Student: The target is a Roadblock/LAMTOR2 domain-containing protein from Micromonosporaceae: MIDNRGAAVEPLPRRERSARFDGPPASAHRESLAGPDTDHAVRTQLAGLRHALPGVRGCVVAGVDGLLISHDLTGDPEPHDLAALAATTFGLGRQAGLALRHGPFRESTVHSHRGYFAVYAVSETVLLAVLGDDGLNVARLHLEARPLANRLADLLHVRTA

The starting minibinder is: SVTLKDIAVQGLKMLLELLNSLPGSSPEKEKLIADIKEKLAEAEAADEEDKDEIHQAMRDLNRAHNRVNDFIAAR

Backbone model:
């Protein structure tokens, strides 16, 4: 019979490498870039913004190509859609800056009749997007979002923009 | 209403128009135009009911936009 018990046998390697000593070469110094502890820390930071600032519906962290990294967003739109739109906003904002010779993209806010959609550069390759309702205090958002973007850059090990 | 597929298709067309408006030609510019035409064809063929295909079309747009911005910045 079929016995493809190919042994997908990995015990879940978890948080710390110190629990495994027969192991692989010394690459343990770099695993923080993608660990599950990093994702939890990122999501905690995102939820902190929503808790601190009334009117924030949620946020996503994504690559500037729109690949979703992490989020604190429920309901509509789903996080992948927001990440895609945020990356498009980033691309257009960067294009405008090049045309006007303003330098690297920092942030953009789209204020519509019933809400705000703000995109912040975390680094040259990572963005933070915030979705807010029409009651959001945008000045407070800007004050809170930049330190958040800097903390995200630290957590994700990328250079700040 | 405007869909993500519509955005991907229209965005790729806009990038082609932008590149064609720039003076001069180079192998890098020609490769970029060819790559974007390929992604435009893929985006136009994407199934609107297949979210993975639509999200891929959006990533292709966003990657193409970044490459165009890099090309402009290097000039």
């Amino acid at each position: 019979m079929i016995d493809n018990r190919g042994a997908a046998v990995e015990p879940l390697p978890r948080r710390e490498r110190s629990a495994r000593f027969d192991g692989p070469p010394a690459s343990a110094h770099r695993e923080s870039l993608a660990g599950p502890d990093t994702d939890h820390a990122v999501r905690t930071q995102l939820a902190g913004l929503r808790h601190a600032l009334p009117g924030v519906r949620g946020c996503v962290v994504a690559g500037v190509d729109g690949l979703l990294i992490s989020h604190d967003l429920t309901g509509d739109p789903e996080p992948h859609d927001l990440a895609a739109l945020a990356a498009t906003t980033f691309g257009l904002g960067r294009q405008a800056g090049l045309a006007l010779r303003h330098g690297p993209f920092r942030e953009s806010t789209v204020h519509s009749h019933r809400g705000y959609f703000a995109v912040y550069a975390v680094s040259e390759t990572v963005l933070l997007a915030v979705l807010g309702d029409d009651g959001l205090n945008v000045a407070r958002l800007h004050l809170e979002a930049r330190p958040l973007a800097n903390r995200l850059a630290d957590l994700l090990h990328v250079r700040t923009a | 209403s405007v869909t993500l597929k519509d955005i991907a298709v229209q965005g790729l067309k806009m990038l082609l128009e932008l590149l064609n408006s720039l003076p001069g030609s180079s192998p890098e510019k020609e490769k970029l135009i060819a790559d974007i035409k390929e992604k435009l064809a893929e985006a136009e063929a994407a199934d609107e009911e297949d979210k993975d295909e639509i999200h891929q079309a959006m990533r292709d747009l966003n990657r193409a936009h970044n490459r165009v911005n890099d090309f402009i910045a290097a000039r």

Tutor: Every structure and binding outcome here is computed rather than measured.

Student: Is the N62A variant predicted to bind the target worse?

Tutor: Yes, worse. Asn62, on the binder's third helix, hydrogen-bonds to target Thr88 and the backbone of Asp65, and rests against Asp65 and Ala87. Alanine keeps only the packing with Asp65, and the binder shifts, probably for want of those hydrogen bonds. The starting design remains the baseline.

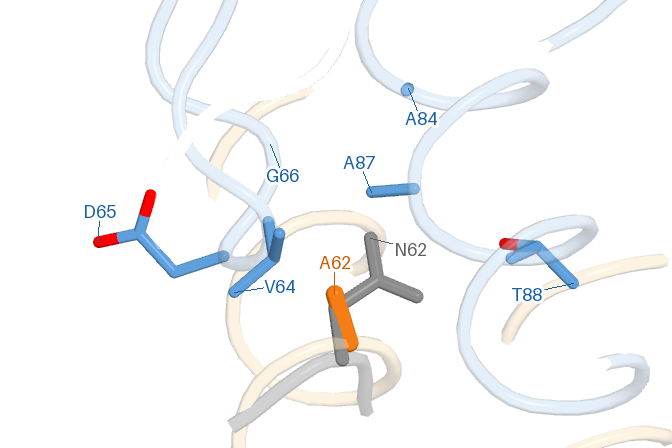
N62A is shown with the old side chain gray, the new one orange, and target residues, including Asp65 and Thr88, blue. These views use one predicted model apiece and draw its polar contacts as dashes; a bond that most other predictions lack is treated as absent in the text.

Student: Is L12H with K31E expected to enhance or reduce affinity?

Tutor: It is expected to enhance it, and both swaps enter the baseline. Neither position, on the first and second helices respectively, touches the target steadily before or after, so the contacts don't explain the gain.

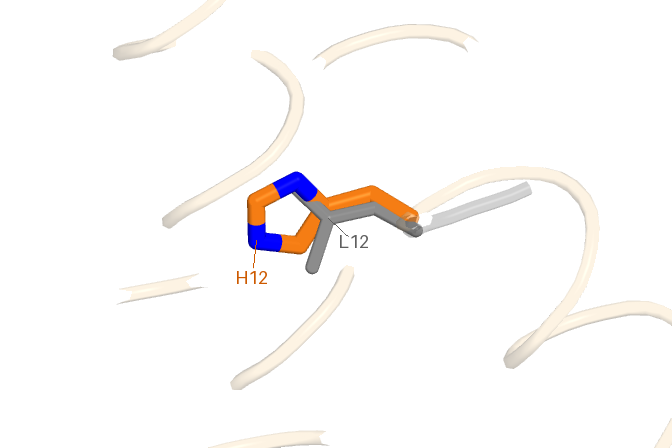
L12H is shown with no target residue near enough to draw.

Student: Does L4F with N66L reduce affinity?

Tutor: Yes, predicted affinity falls sharply, and the binder has no reliable placement. In the baseline, first-helix Leu4 lies against target Asp81 and Leu85, while third-helix Asn66 hydrogen-bonds to the backbone of target Val64. Either the bulkier ring or the missing amide could be responsible.

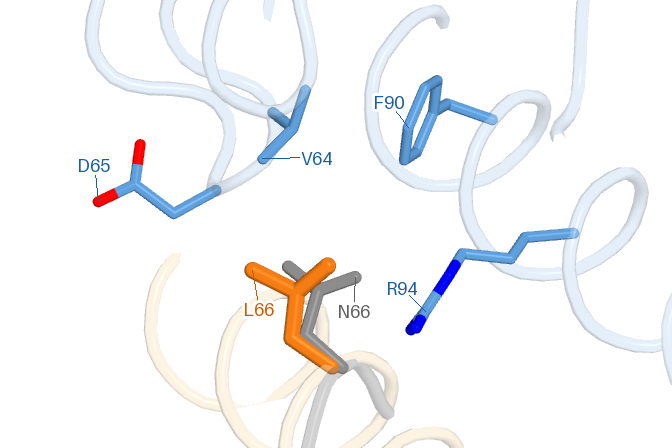
N66L is shown with target Val64, Asp65, Phe90 and Arg94.

Student: Is the variant with D52E and N69E predicted to bind worse?

Tutor: Yes, far worse. Third-helix Asn69 hydrogen-bonds to the backbone of target Gly91 and nestles among Arg94, Gln95 and Leu98. The variant sits differently, with its Glu69 just grazing target Pro104. Binder position 52 has no steady contact either way, so suspicion falls on Glu69, whose side chain cannot donate a hydrogen bond, though the swaps aren't separated.

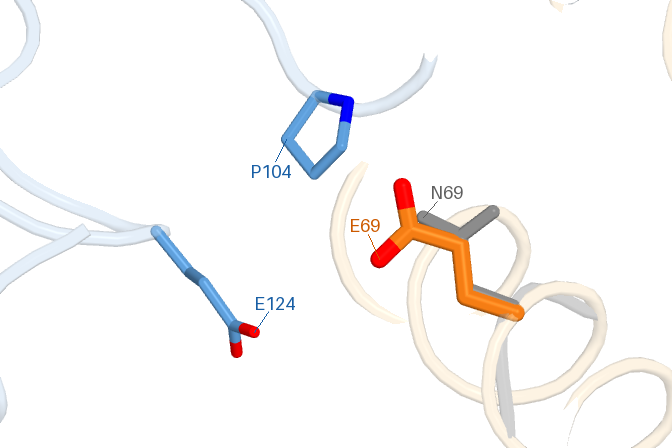
N69E is shown near target Pro104 and Glu124, with the old binder laid onto the new pose.

Student: Is R63L with D70S expected to be affinity-enhancing or affinity-reducing?

Tutor: Expected to be strongly reducing, with no dependable bound arrangement. These third-helix swaps remove the salt bridges from binder Arg63 to target Asp65 and from binder Asp70 to target Arg94. Neutral side chains cannot replace that charge pairing, a likely reason for the loss.

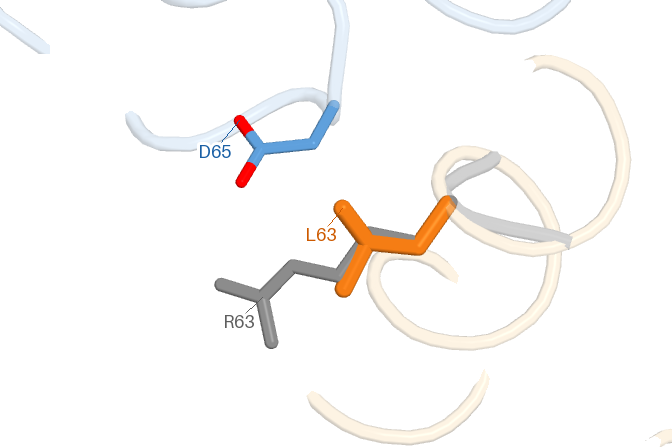
R63L is shown beside target Asp65, with the variant laid onto the earlier pose.

Student: Does I7W with N69S reduce affinity?

Tutor: Yes, modelled affinity drops greatly, and the binder's placement becomes uncertain. First-helix Ile7 only brushes target Leu85, but tryptophan may not fit there. Serine may be too short to reach target Gly91 and its neighbours as Asn69 does. Either swap could be at fault.

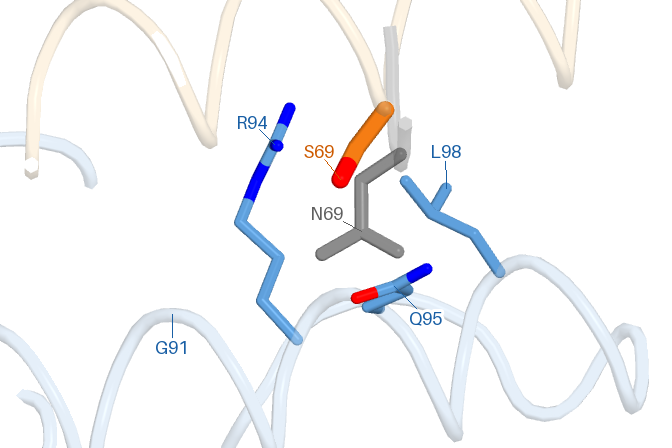
N69S is shown with target Gly91, Arg94, Gln95 and Leu98.

Student: Is the R59I variant predicted to bind worse?

Tutor: No, better, so it becomes the baseline. Third-helix Arg59 leans on target Gly66 and Leu67, and isoleucine keeps both while adding Ala26 and Asp65. A compact, branched hydrophobic side chain seems to suit these loops. The pose also shifts: the binder's second helix now sets Glu31 and Asp35 against target Phe21 and pairs Lys39 with target Asp22.

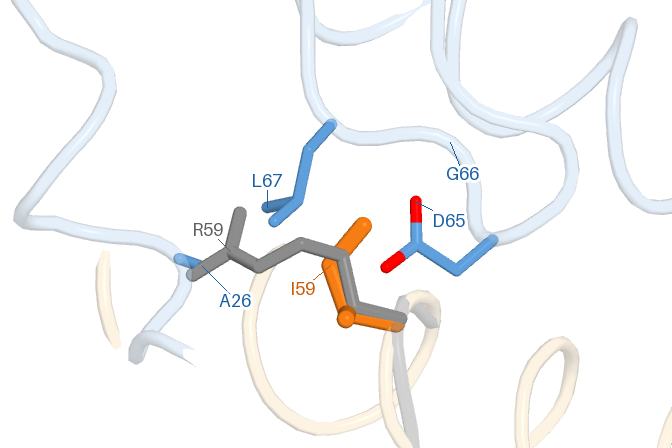
R59I is shown with target Ala26, Asp65, Gly66 and Leu67, the old binder laid onto the new pose.

Student: Is D35S with E38Q expected to enhance or reduce affinity?

Tutor: It is expected to do neither, so the baseline stays. On the second helix, position 35 lets go of target Phe21, and position 38 loses its hydrogen bond to target Ser18. Some other contacts go too, but binder Arg63 and Arg67 pick up target Asp22, which may compensate.

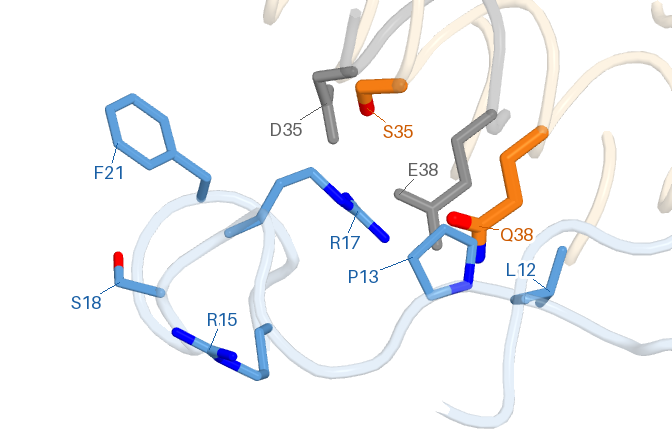
E38Q and D35S are shown with target residues including Arg17, Ser18 and Phe21.

Student: Does R63H reduce the binder's affinity?

Tutor: Yes, predicted affinity decreases steeply. Binder Arg63 forms a salt bridge with target Asp65 while hydrogen-bonding to the backbone of Gly23 and Pro24. Histidine holds no steady contact, the pose shifts, and the second helix loses contacts with target Phe21 and Asp22. Arginine's reach and charge probably let it tie the loops together.

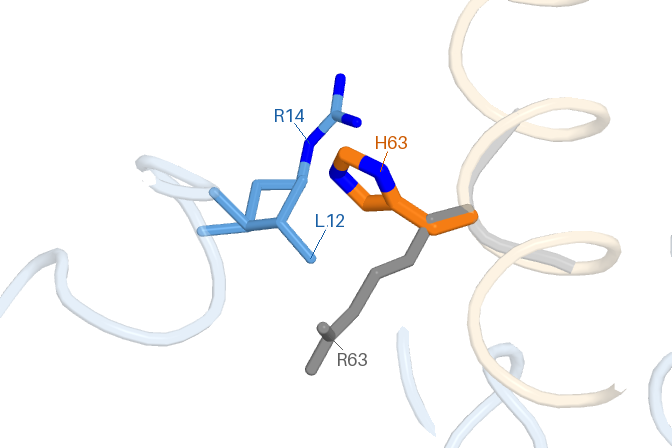
R63H is shown near target Leu12 and Arg14, with the old binder laid onto the new pose.

Student: Is the R63N variant predicted to bind worse?

Tutor: Yes, far worse. Asparagine only skims target Asp65, the binder shifts, and the same second-helix contacts disappear. Being able to hydrogen-bond is apparently not enough in a short, neutral side chain.

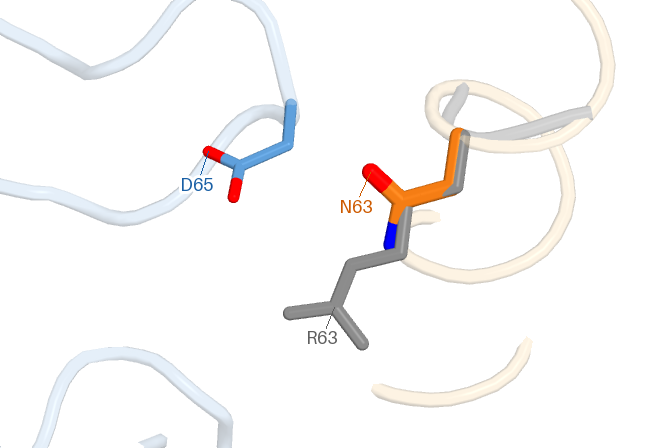
R63N is shown beside target Asp65, with the old binder laid onto the new pose.

Student: Is L32E with K51R expected to be enhancing or reducing?

Tutor: Expected to be neither, and the pair isn't kept. Third-helix Arg51 gains a salt bridge to target Asp81, where the baseline lysine has no steady partner. Meanwhile, second-helix Glu32 loses leucine's packing against target Phe21. The effects may cancel, or both may be small.

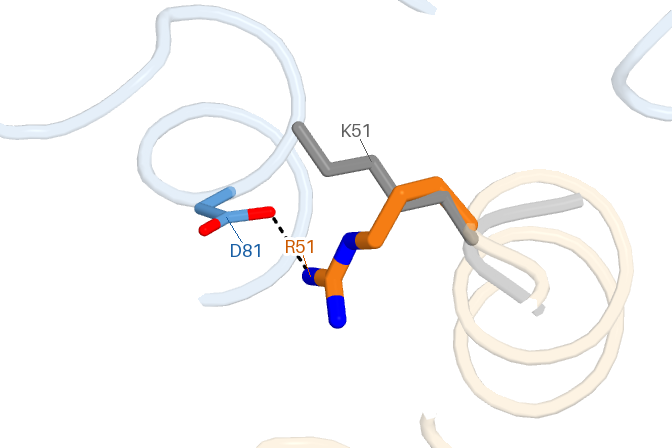
K51R is shown with target Asp81.

Student: Does H65R reduce affinity?

Tutor: Yes, computed affinity decreases. Third-helix His65 sits against target Gly91 and Leu92 and hydrogen-bonds to Gln95. Arginine preserves the packing but not the bond, suggesting that the compact ring positions its nitrogen better along this target helix.

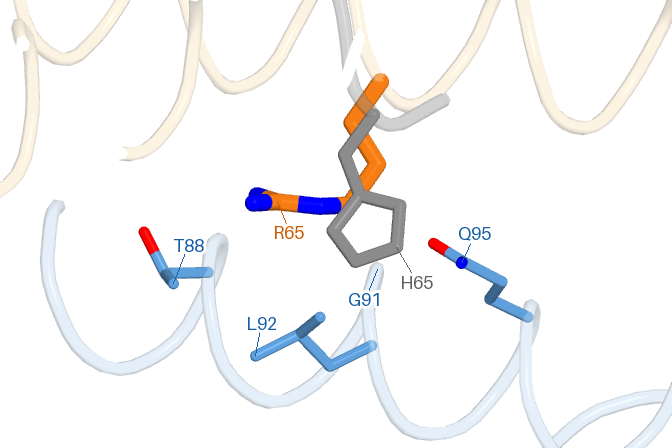
H65R is shown with target Thr88, Gly91, Leu92 and Gln95.

Student: Is the variant with N66M and I72V predicted to bind worse?

Tutor: Yes, worse. Methionine trades binder Asn66's hydrogen bond to the backbone of target Val64 for packing against Val64 and Asp65. Farther along the third helix, position 72 grazes target Leu98 either way. The lost bond is a plausible cause, though no variant isolates it.

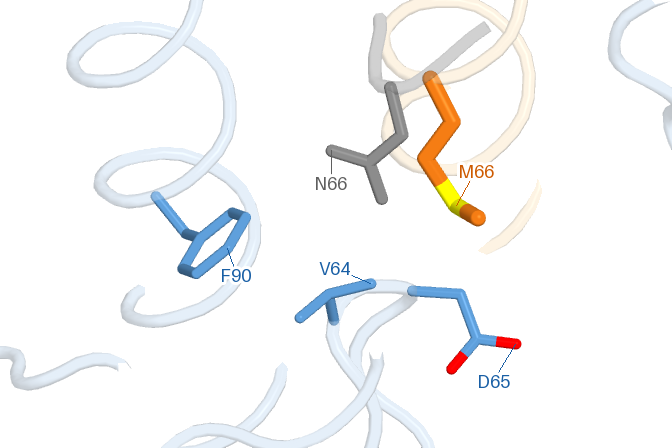
N66M is shown with target Val64, Asp65 and Phe90.

Student: Is L32F with N62A expected to enhance or reduce affinity?

Tutor: It is expected to reduce it. Alanine gives up binder Asn62's hydrogen bonds to target Asp65, Ala84 and Thr88. Binder Phe32, despite its greater size, fails to keep leucine's contact with target Phe21 and offers no apparent rescue.

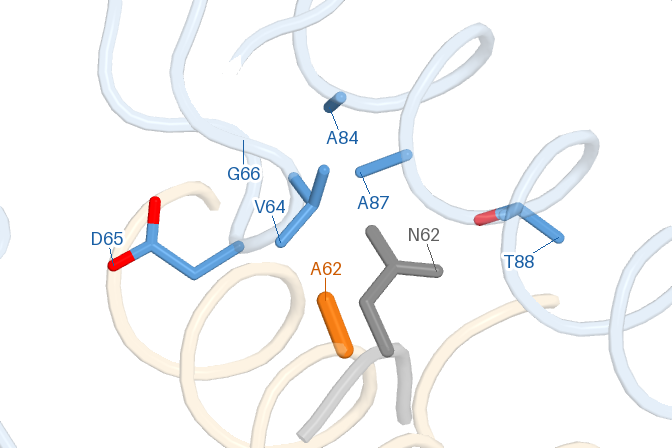
N62A is shown with target residues including Asp65, Ala84 and Thr88.

Student: Does N62M with R67K reduce affinity?

Tutor: Yes, predicted affinity falls a long way, and no trustworthy pose emerges. Methionine lacks the amide behind binder Asn62's hydrogen bonds. Third-helix Arg67 lies against target Phe21 and bonds to its backbone, which lysine may not reproduce. Both swaps could contribute.

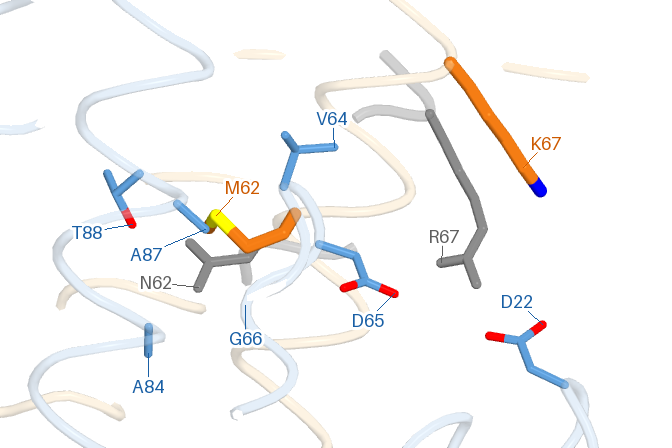
N62M and R67K are shown with target residues including Asp22, Asp65 and Thr88.

Student: Is the variant with N62D and R67S predicted to bind worse?

Tutor: Yes, far worse, again without a reliable placement. Aspartate has asparagine's shape but loses its hydrogen-bond donor and would put negative charge near target Asp65. Serine probably cannot reach target Phe21. Their shares of the loss are unknown.

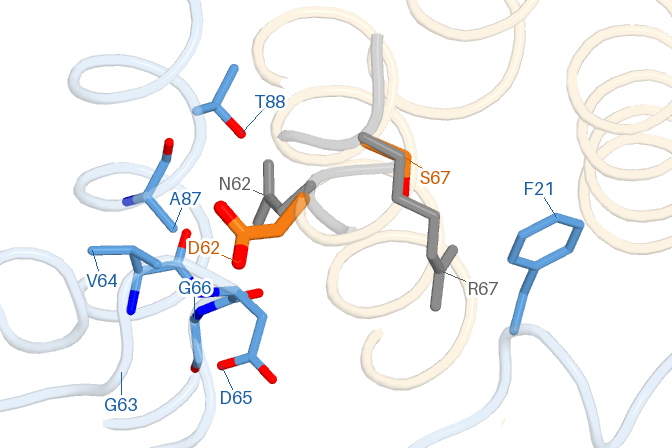
N62D and R67S are shown near target Phe21, Asp65 and Thr88, with the variant laid onto the earlier pose.

Student: Is D35E expected to be affinity-enhancing or affinity-reducing?

Tutor: Expected to be neither, so the baseline keeps Asp35. Both acids rest against target Phe21, and the extra length brings no evident benefit. Binder Glu31 loses its contact with that residue at little apparent cost.

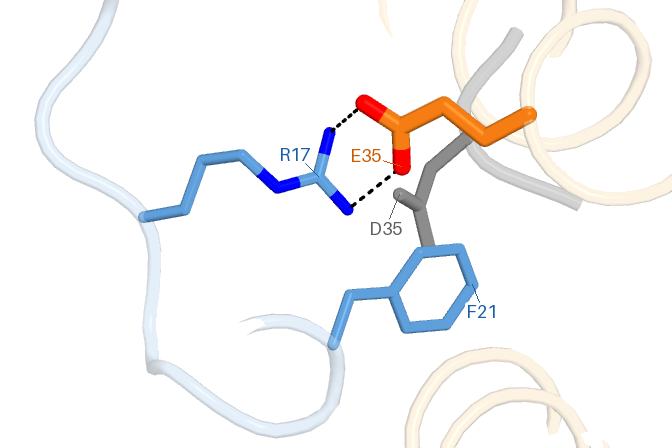
D35E is shown with target Arg17 and Phe21.

Student: Does N62A alone reduce the current baseline's affinity?

Tutor: Yes, modelled affinity decreases. Alanine again keeps only packing against target Asp65, and nearby binder Asn66 also loses its bond to target Val64. The swaps adopted so far don't seem to make Asn62 dispensable.

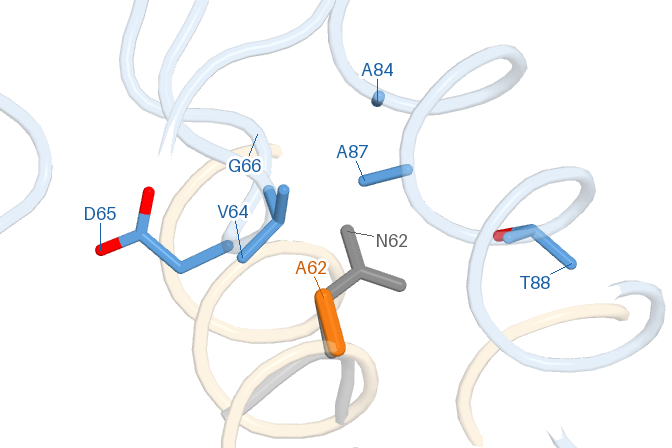
N62A is shown with target residues including Val64, Asp65 and Thr88.

Student: Is the variant with Q10D and L61Y predicted to bind worse?

Tutor: No, better, and both swaps join the baseline. First-helix position 10 has no steady target contact before or after. Third-helix Tyr61 lightly brushes target Thr88, where leucine has no lasting contact, while some contacts with target Phe21 and Asp22 disappear. These changes don't explain the gain, and neither swap can take sole credit.

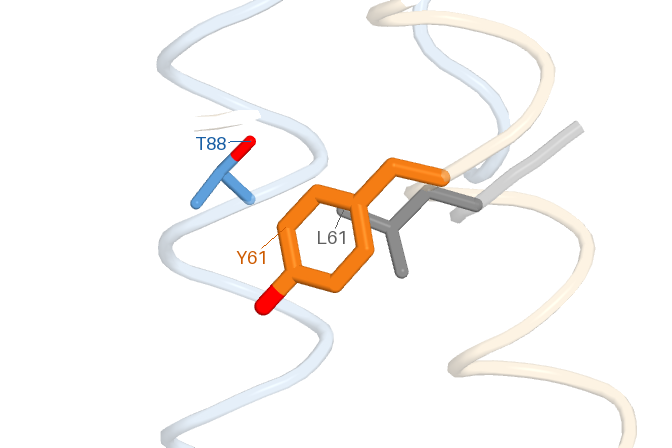
L61Y is shown with target Thr88.

Student: Which design is best overall?

Tutor: The one carrying Q10D, L12H, K31E, R59I and L61Y. It is predicted to bind far better than the start, with a confidently modelled interface. Its sequence is: SVTLKDIAVDGHKMLLELLNSLPGSSPEKEELIADIKEKLAEAEAADEEDKDEIHQAMIDYNRAHNRVNDFIAAR

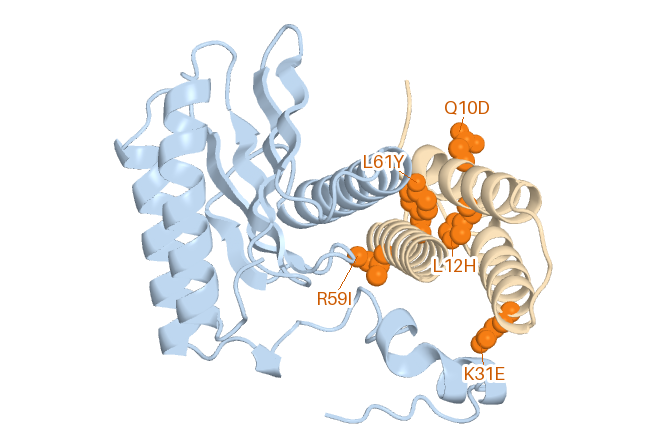
The final complex is shown with the target pale blue, the binder pale orange, and side chains that differ from the start as orange spheres.

Student: What does this target want from a binder?

Tutor: The predictions favor a third helix with precisely placed polar groups. The clearest cases are binder Asn62, bonding to the backbone of target Asp65, Ala84 and Thr88; the long, positive Arg63, linking target Asp65 to the loop around Gly23; and His65, bonding to target Gln95. Beside them, hydrophobic Ile59 suits the patch around target Ala26 and Leu67.

Paired swaps suggest, less firmly, keeping the binder's amides at Asn66 and Asn69, Arg67 against target Phe21, Asp70 opposite target Arg94, and Leu4 against target Leu85. The second helix seems more tolerant, as its contacts with target Phe21 come and go. The predictions argue against short side chains at binder position 63, and against exchanging the backbone-binding asparagines for smaller, greasy or acidic residues.